How can a nanobody hold on to a surface made of a helix end and neighboring loops, where acidic and basic side chains mingle with small nonpolar ones? Charged groups are costly to take out of water, and small side chains offer little to bury. The surface here belongs to a winged helix-turn-helix transcriptional regulator from an unclassified Streptomyces, possibly one domain of the full protein.

Target: MTIAKDGPRLRSVQVADELRKELDAGKYVPGKKMPSIKDLAERFDVAEETVKKGLATLREERRIFSVPNRGHFVVDPDSEAGEATAGREDVLELISALRSEVRELNTRVAQLEERIDSGDA

Starting nanobody: QVQLQESGGGLVQAGGSLRLSCAASGSSGTIINSGWYRQAPGKEREFVAAILSSGSTSYADSVKGRFTISRDNAKNTVYLQMNSLKPEDTAVYYCAVRLDSRPYRYYWGQGTQVTVSS

All structures and binding effects here are model predictions, and experiments might show otherwise. Numbering is sequential along each chain, with no antibody scheme. Each variant is made from and compared with the template, the best design so far. Replacements are always in the binder, which initially has no reliably predicted position on the target.

## Variant 1: R98M

The R98M variant is a worse predicted binder than the template. Methionine removes a CDR3 charge while keeping a long side chain. Neither design docks reliably, so contacts cannot explain the loss.

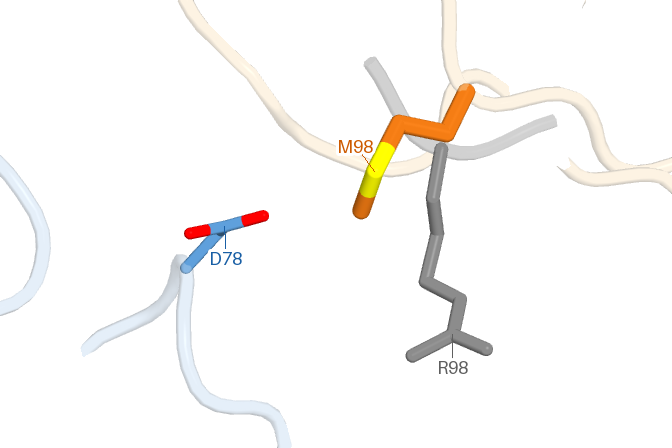
R98M near target Asp78, with the old binder overlaid on the new pose, the old side chain in gray, the new in orange and target residues in blue. Dashes in these pictures mark polar contacts in a single prediction; the text goes by what most predictions agree on, which may be fewer bonds.

## Variant 2: Y106Q

With Y106Q, computed binding worsens. A CDR3 aromatic ring gives way to a flexible amide, and the binder's placement stays uncertain.

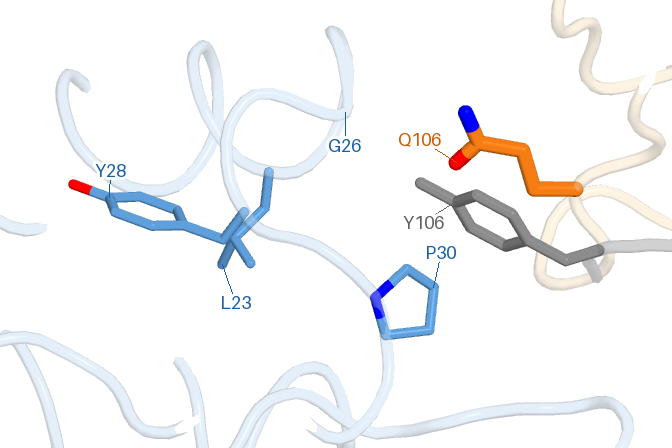
Y106Q with target Leu23, Gly26, Tyr28 and Pro30.

## Variant 3: S101L

When you put S101L into the binder, predicted affinity falls. Leucine adds nonpolar bulk to CDR3 without settling the pose.

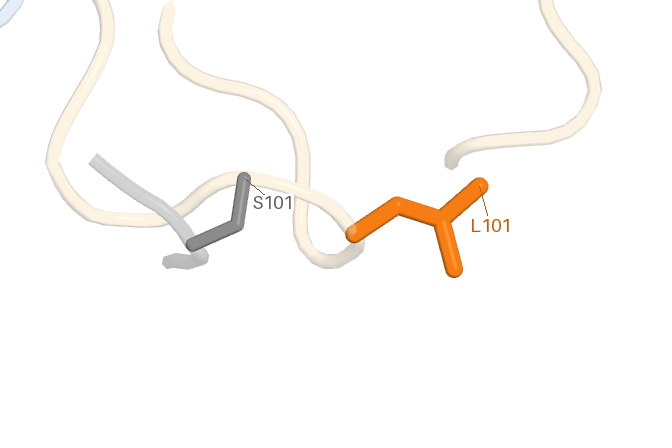
S101L, old binder overlaid on the new pose, with no target residue close enough to draw.

## Variant 4: S101Q

S101Q is expected to leave binding about as tight as before. Docking remains unresolved, though this position may tolerate a polar side chain better than leucine. The template keeps Ser101.

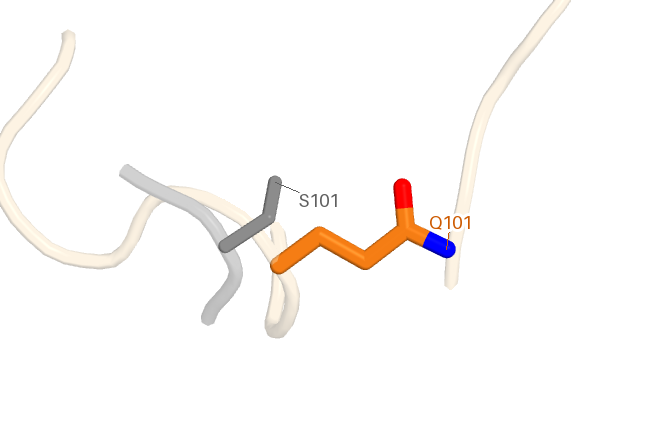
S101Q, old binder overlaid on the new pose, with no target residue in range.

## Variant 5: Y104W

Y104W is a predicted impairment. It enlarges a CDR3 ring, but there is no dependable pose to show why that hurts.

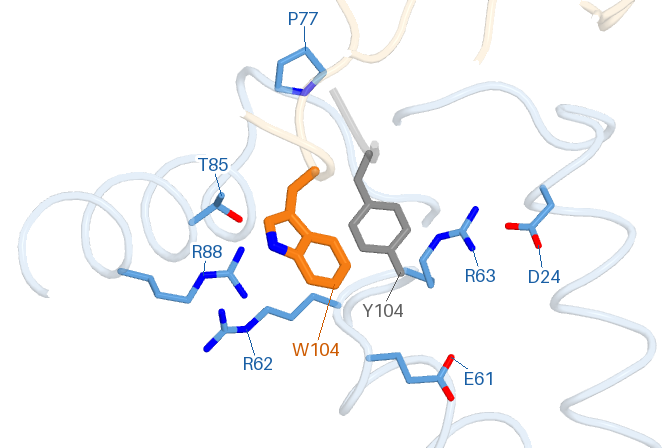
Y104W with target residues including Asp24, Arg63 and Pro77.

## Variant 6: N33L

The N33L variant is a better predicted binder than the template. A well-defined pose appears, with Leu33 in CDR1 resting against target Ala25 at the helix end. Alanine's methyl group plausibly suits a nonpolar neighbor better than asparagine's amide. N33L enters the template.

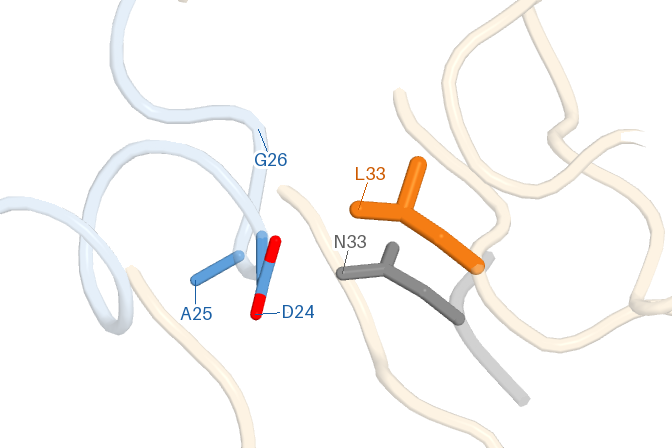
N33L with target Asp24, Ala25 and Gly26.

## Variant 7: Y104L

For Y104L, the computed verdict is weaker binding. Binder Tyr104 lies against target Arg63, and with leucine the pose becomes uncertain. Aromatic rings pair well with arginine, so this template may rely on that contact.

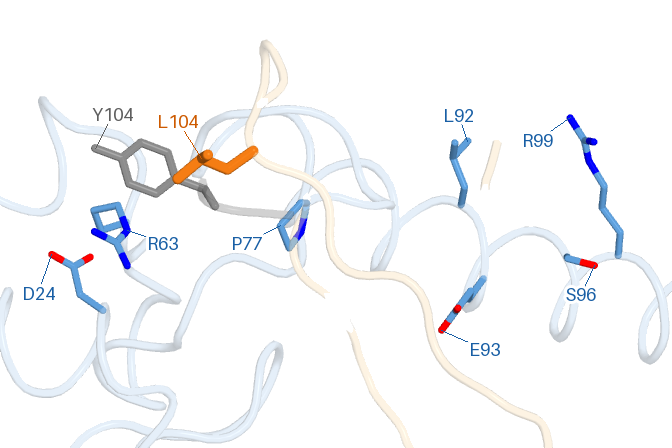
Y104L with target residues including Asp24, Arg63 and Pro77.

## Variant 8: R102Q

Putting R102Q into CDR3 raises predicted affinity. Binder Arg102 only grazes target Asp90, and glutamine makes no lasting contact, so the contacts do not explain the gain. R102Q is carried forward.

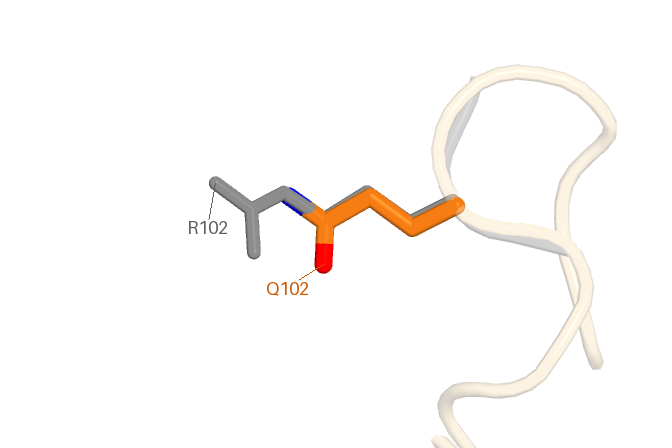
R102Q, old binder overlaid on the new pose, with no target residue nearby.

## Variant 9: S58E, R98F, Y104W

Together, S58E, R98F and Y104W are expected to leave the binder holding far less tightly. In the template, Ser58 in CDR2 brushes target Ala25 and Lys27, Arg98 lies against target Asp24 and hydrogen-bonds to its backbone, and Tyr104 meets target Arg63. The variant no longer docks reliably. Phenylalanine cannot supply arginine's hydrogen bond, but no single replacement can be blamed.

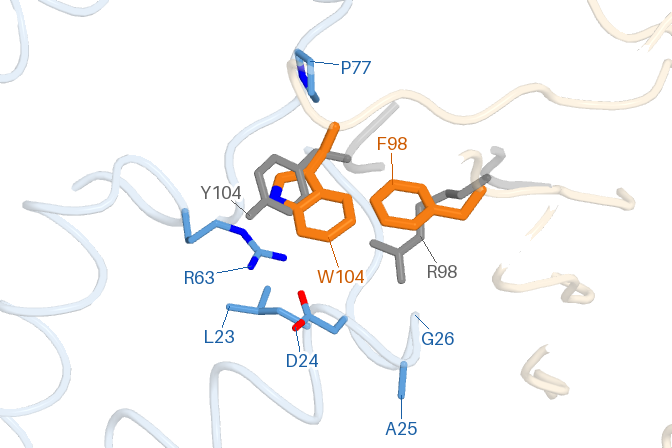
R98F and Y104W, overlaid on the earlier pose, with target residues including Asp24 and Arg63.

## Variant 10: S54D, T57I, Y104L

S54D, T57I and Y104L together are a predicted improvement. CDR2 positions 54 and 57 make no lasting target contact before or after. Leu104 takes over tyrosine's contact with target Arg63, and binder Leu52 newly settles against target Ala25.

Y104L alone hurt an earlier template, so its effect may depend on the surrounding sequence, or its companions may outweigh it. All three enter the template, with the credit unassigned.

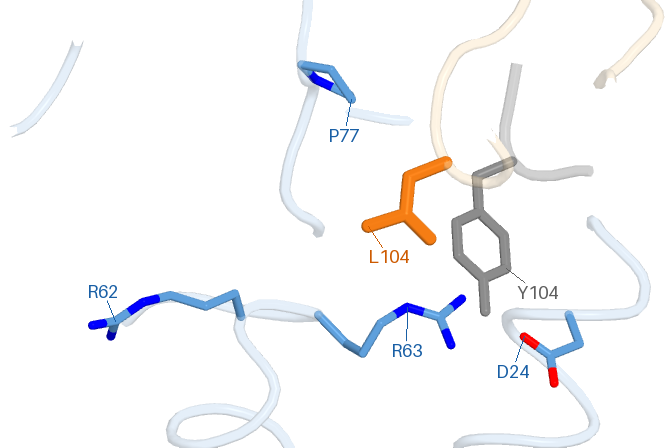
Y104L with target Asp24, Arg62, Arg63 and Pro77.

## Variant 11: S58Y, L104T, R105Y

The variant with S58Y, L104T and R105Y is a worse predicted binder. Tyr58 makes fuller contact with target Ala25 and Lys27 than serine does, but Thr104 only skims target Arg63 and Pro77. In CDR3, Tyr105 lies against target Pro77 and Asp78, trading Arg105's salt bridge to Asp78 for a hydrogen bond. The lost charge pair and looser fit at 104 may outweigh the added contact.

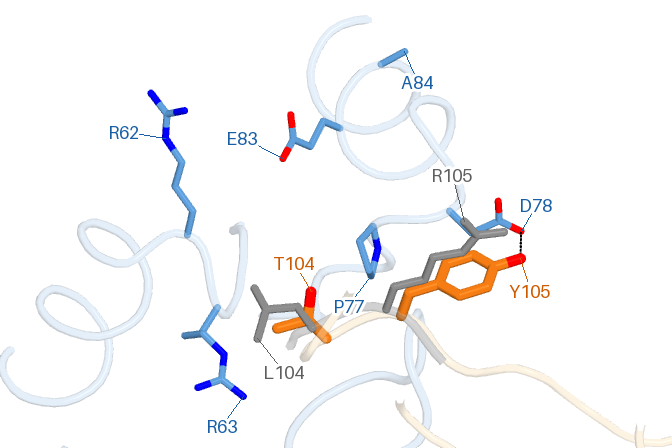
R105Y and L104T with target residues including Arg63, Pro77 and Asp78.

## Variant 12: Y106P

With Y106P, computed binding worsens sharply. Binder Tyr106 rests on target Pro30, a favorable pairing of rings, and the variant has no dependable pose. Proline removes the aromatic face and constrains the backbone. Since glutamine also fared worse here, the missing ring is a plausible shared cause.

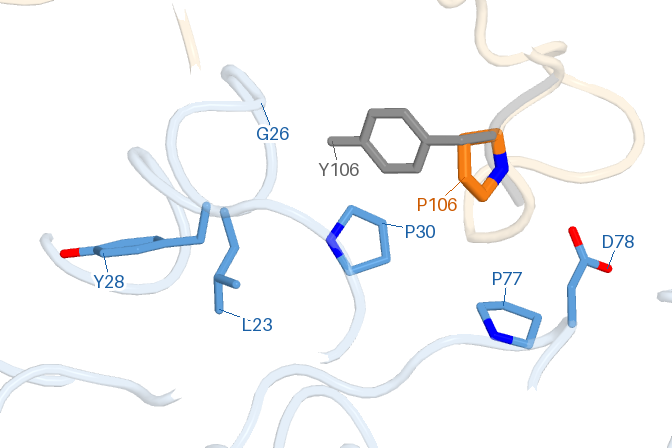
Y106P, overlaid on the earlier pose, with target residues including Tyr28 and Pro30.

## Variant 13: L33Y, L52M, L104V

When L33Y, L52M and L104V go in together, predicted affinity falls steeply. Binder Leu33 and Leu52 both touch target Ala25, and Leu104 touches target Arg63. Reshaping all three leaves the docking uncertain. These contacts may depend on close fit, though the individual effects cannot be separated.

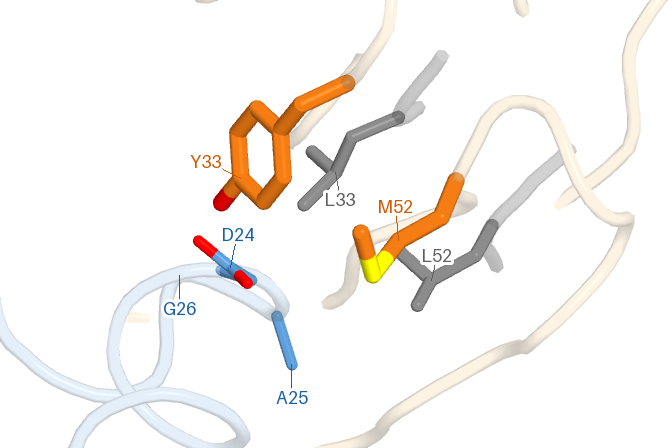
L33Y and L52M with target Asp24, Ala25 and Gly26.

## Variant 14: D100E

D100E is expected to leave affinity about level. Neither acid keeps a target contact from this CDR3 position, which may be why the extra length matters little. Asp100 stays.

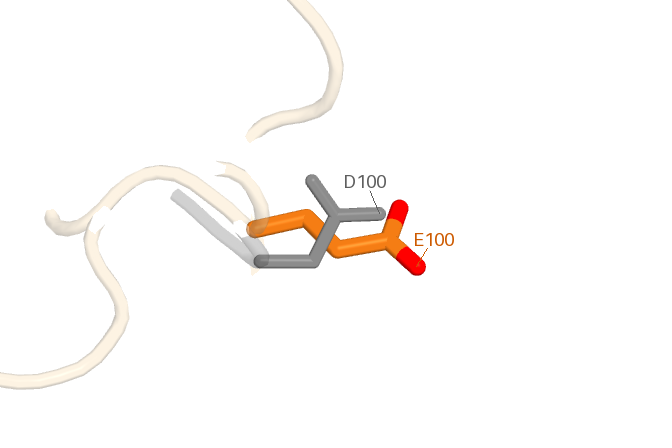
D100E, with no target residue close enough to draw.

## Variant 15: L104I

L104I is a large predicted impairment. Both isomers lie against target Arg63, so the contacts alone do not explain it. Isoleucine branches next to the backbone and may fit the CDR3 loop poorly. Threonine and valine share that branching and also appear in poorer variants, though alongside other replacements.

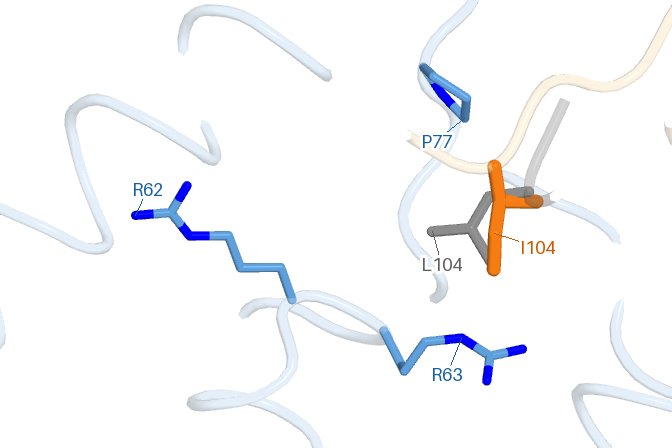
L104I with target Arg62, Arg63 and Pro77.

## Variant 16: R98D

The R98D variant is a far worse predicted binder. Binder Arg98 hydrogen-bonds to the backbone of target Leu23 and Asp24, despite sitting near the like charge of target Arg63. Aspartate would remove that repulsion, yet the pose becomes unreliable. A helix's C-terminal end exposes carbonyl oxygens, which likely favor a positive hydrogen-bond donor over an acid.

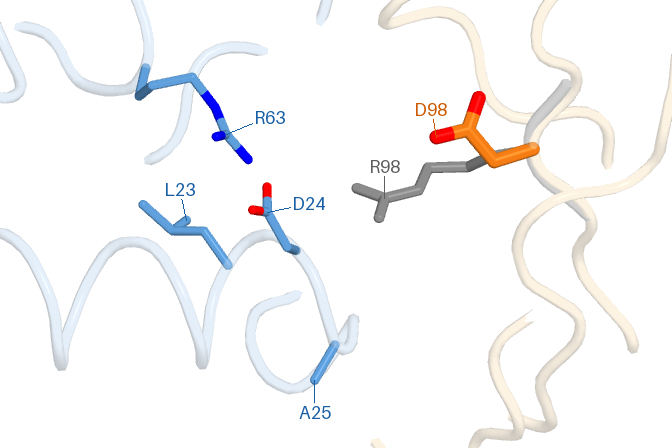
R98D, overlaid on the earlier pose, with target Leu23, Asp24, Ala25 and Arg63.

## Variant 17: R98N

For R98N, the computed verdict is much weaker binding. Asn98 keeps none of arginine's target contacts, and new ones, from binder Tyr37 to target Gly26 and binder Trp108 to target Val29, do not compensate. Asparagine can donate hydrogen bonds but is short and neutral. With methionine and aspartate also worse, the position appears to need reach and positive polar character together.

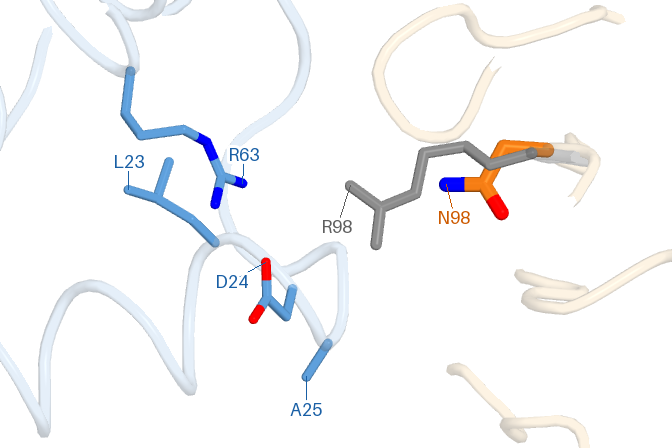
R98N with target Leu23, Asp24, Ala25 and Arg63.

## Variant 18: A50T

Adding A50T raises predicted affinity. Ala50 in CDR2 makes only glancing contact with target Ala25, whereas threonine hydrogen-bonds to that residue's backbone. Its hydroxyl likely satisfies another exposed group at the helix end while adding little bulk. A50T joins the template.

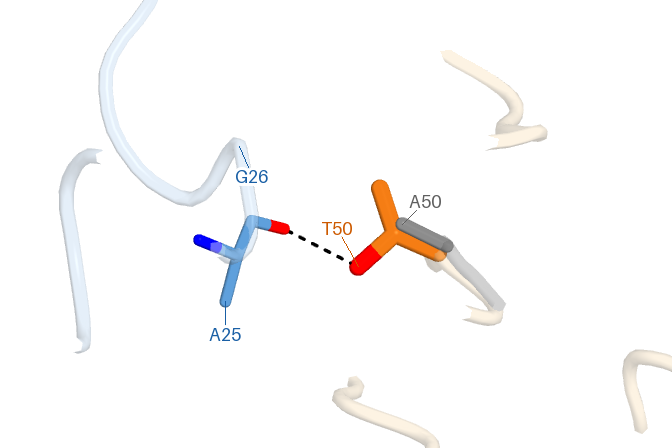
A50T with target Ala25 and Gly26.

## Variant 19: S58T

S58T is expected to leave binding about as tight. Serine and threonine both lie against target Lys27. Binder Trp108 gains contact with target Val29 while binder Leu52 loses target Ala25, possibly an even exchange. Ser58 stays.

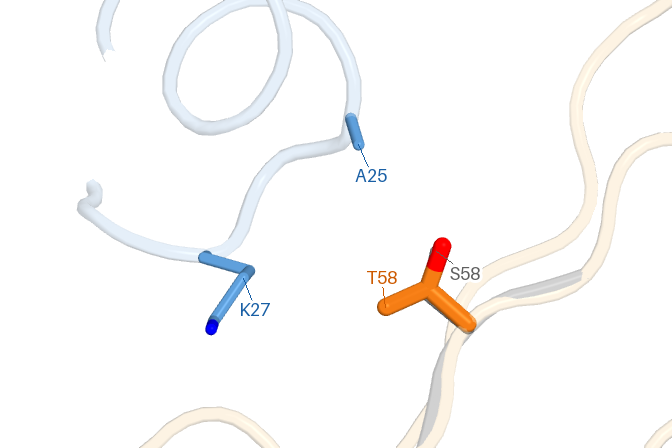
S58T, old binder overlaid on the new pose, with target Ala25 and Lys27.

## The resulting design

The best design is variant 18, carrying N33L, A50T, S54D, T57I, R102Q and Y104L. It is predicted to bind far better than the start, with a confidently modelled interface.

Final nanobody: QVQLQESGGGLVQAGGSLRLSCAASGSSGTIILSGWYRQAPGKEREFVATILSDGSISYADSVKGRFTISRDNAKNTVYLQMNSLKPEDTAVYYCAVRLDSQPLRYYWGQGTQVTVSS

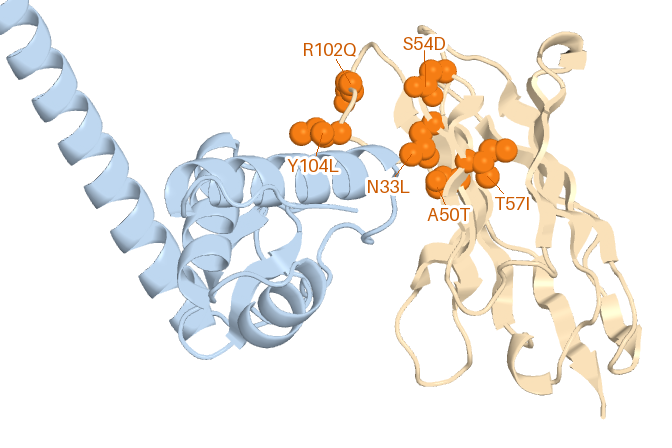
The final complex, with the target pale blue, the binder pale orange and side chains that differ from the start as orange spheres.

## What this target wants

The predictions favor nonpolar contact and backbone hydrogen bonds at the target's helix end. Binder Leu33 and Leu52 cover target Ala25, the small hydroxyl side chain of Thr50 bonds to its backbone, and the long, positive Arg98 reaches the backbone of target Asp24.

On the loops, they favor binder Leu104 against target Arg63 in this sequence context, a positive Arg105 paired with target Asp78, and an aromatic Tyr106 on target Pro30. Serine or threonine at binder position 58 serves against target Lys27. The binder's framework also contributes, although untested by replacement: Tyr37 bonds to the backbone of target Gly26 and touches Val29, Phe47 covers target Gly26 and Lys27, and Glu44 meets target Lys32.

The predictions argue against replacing binder Arg98, even to relieve its repulsion with target Arg63, against removing the ring at 106, and against isoleucine or tryptophan at 104. Less certainly, they disfavor reshaping the leucines around target Ala25 or giving up the salt bridge to target Asp78.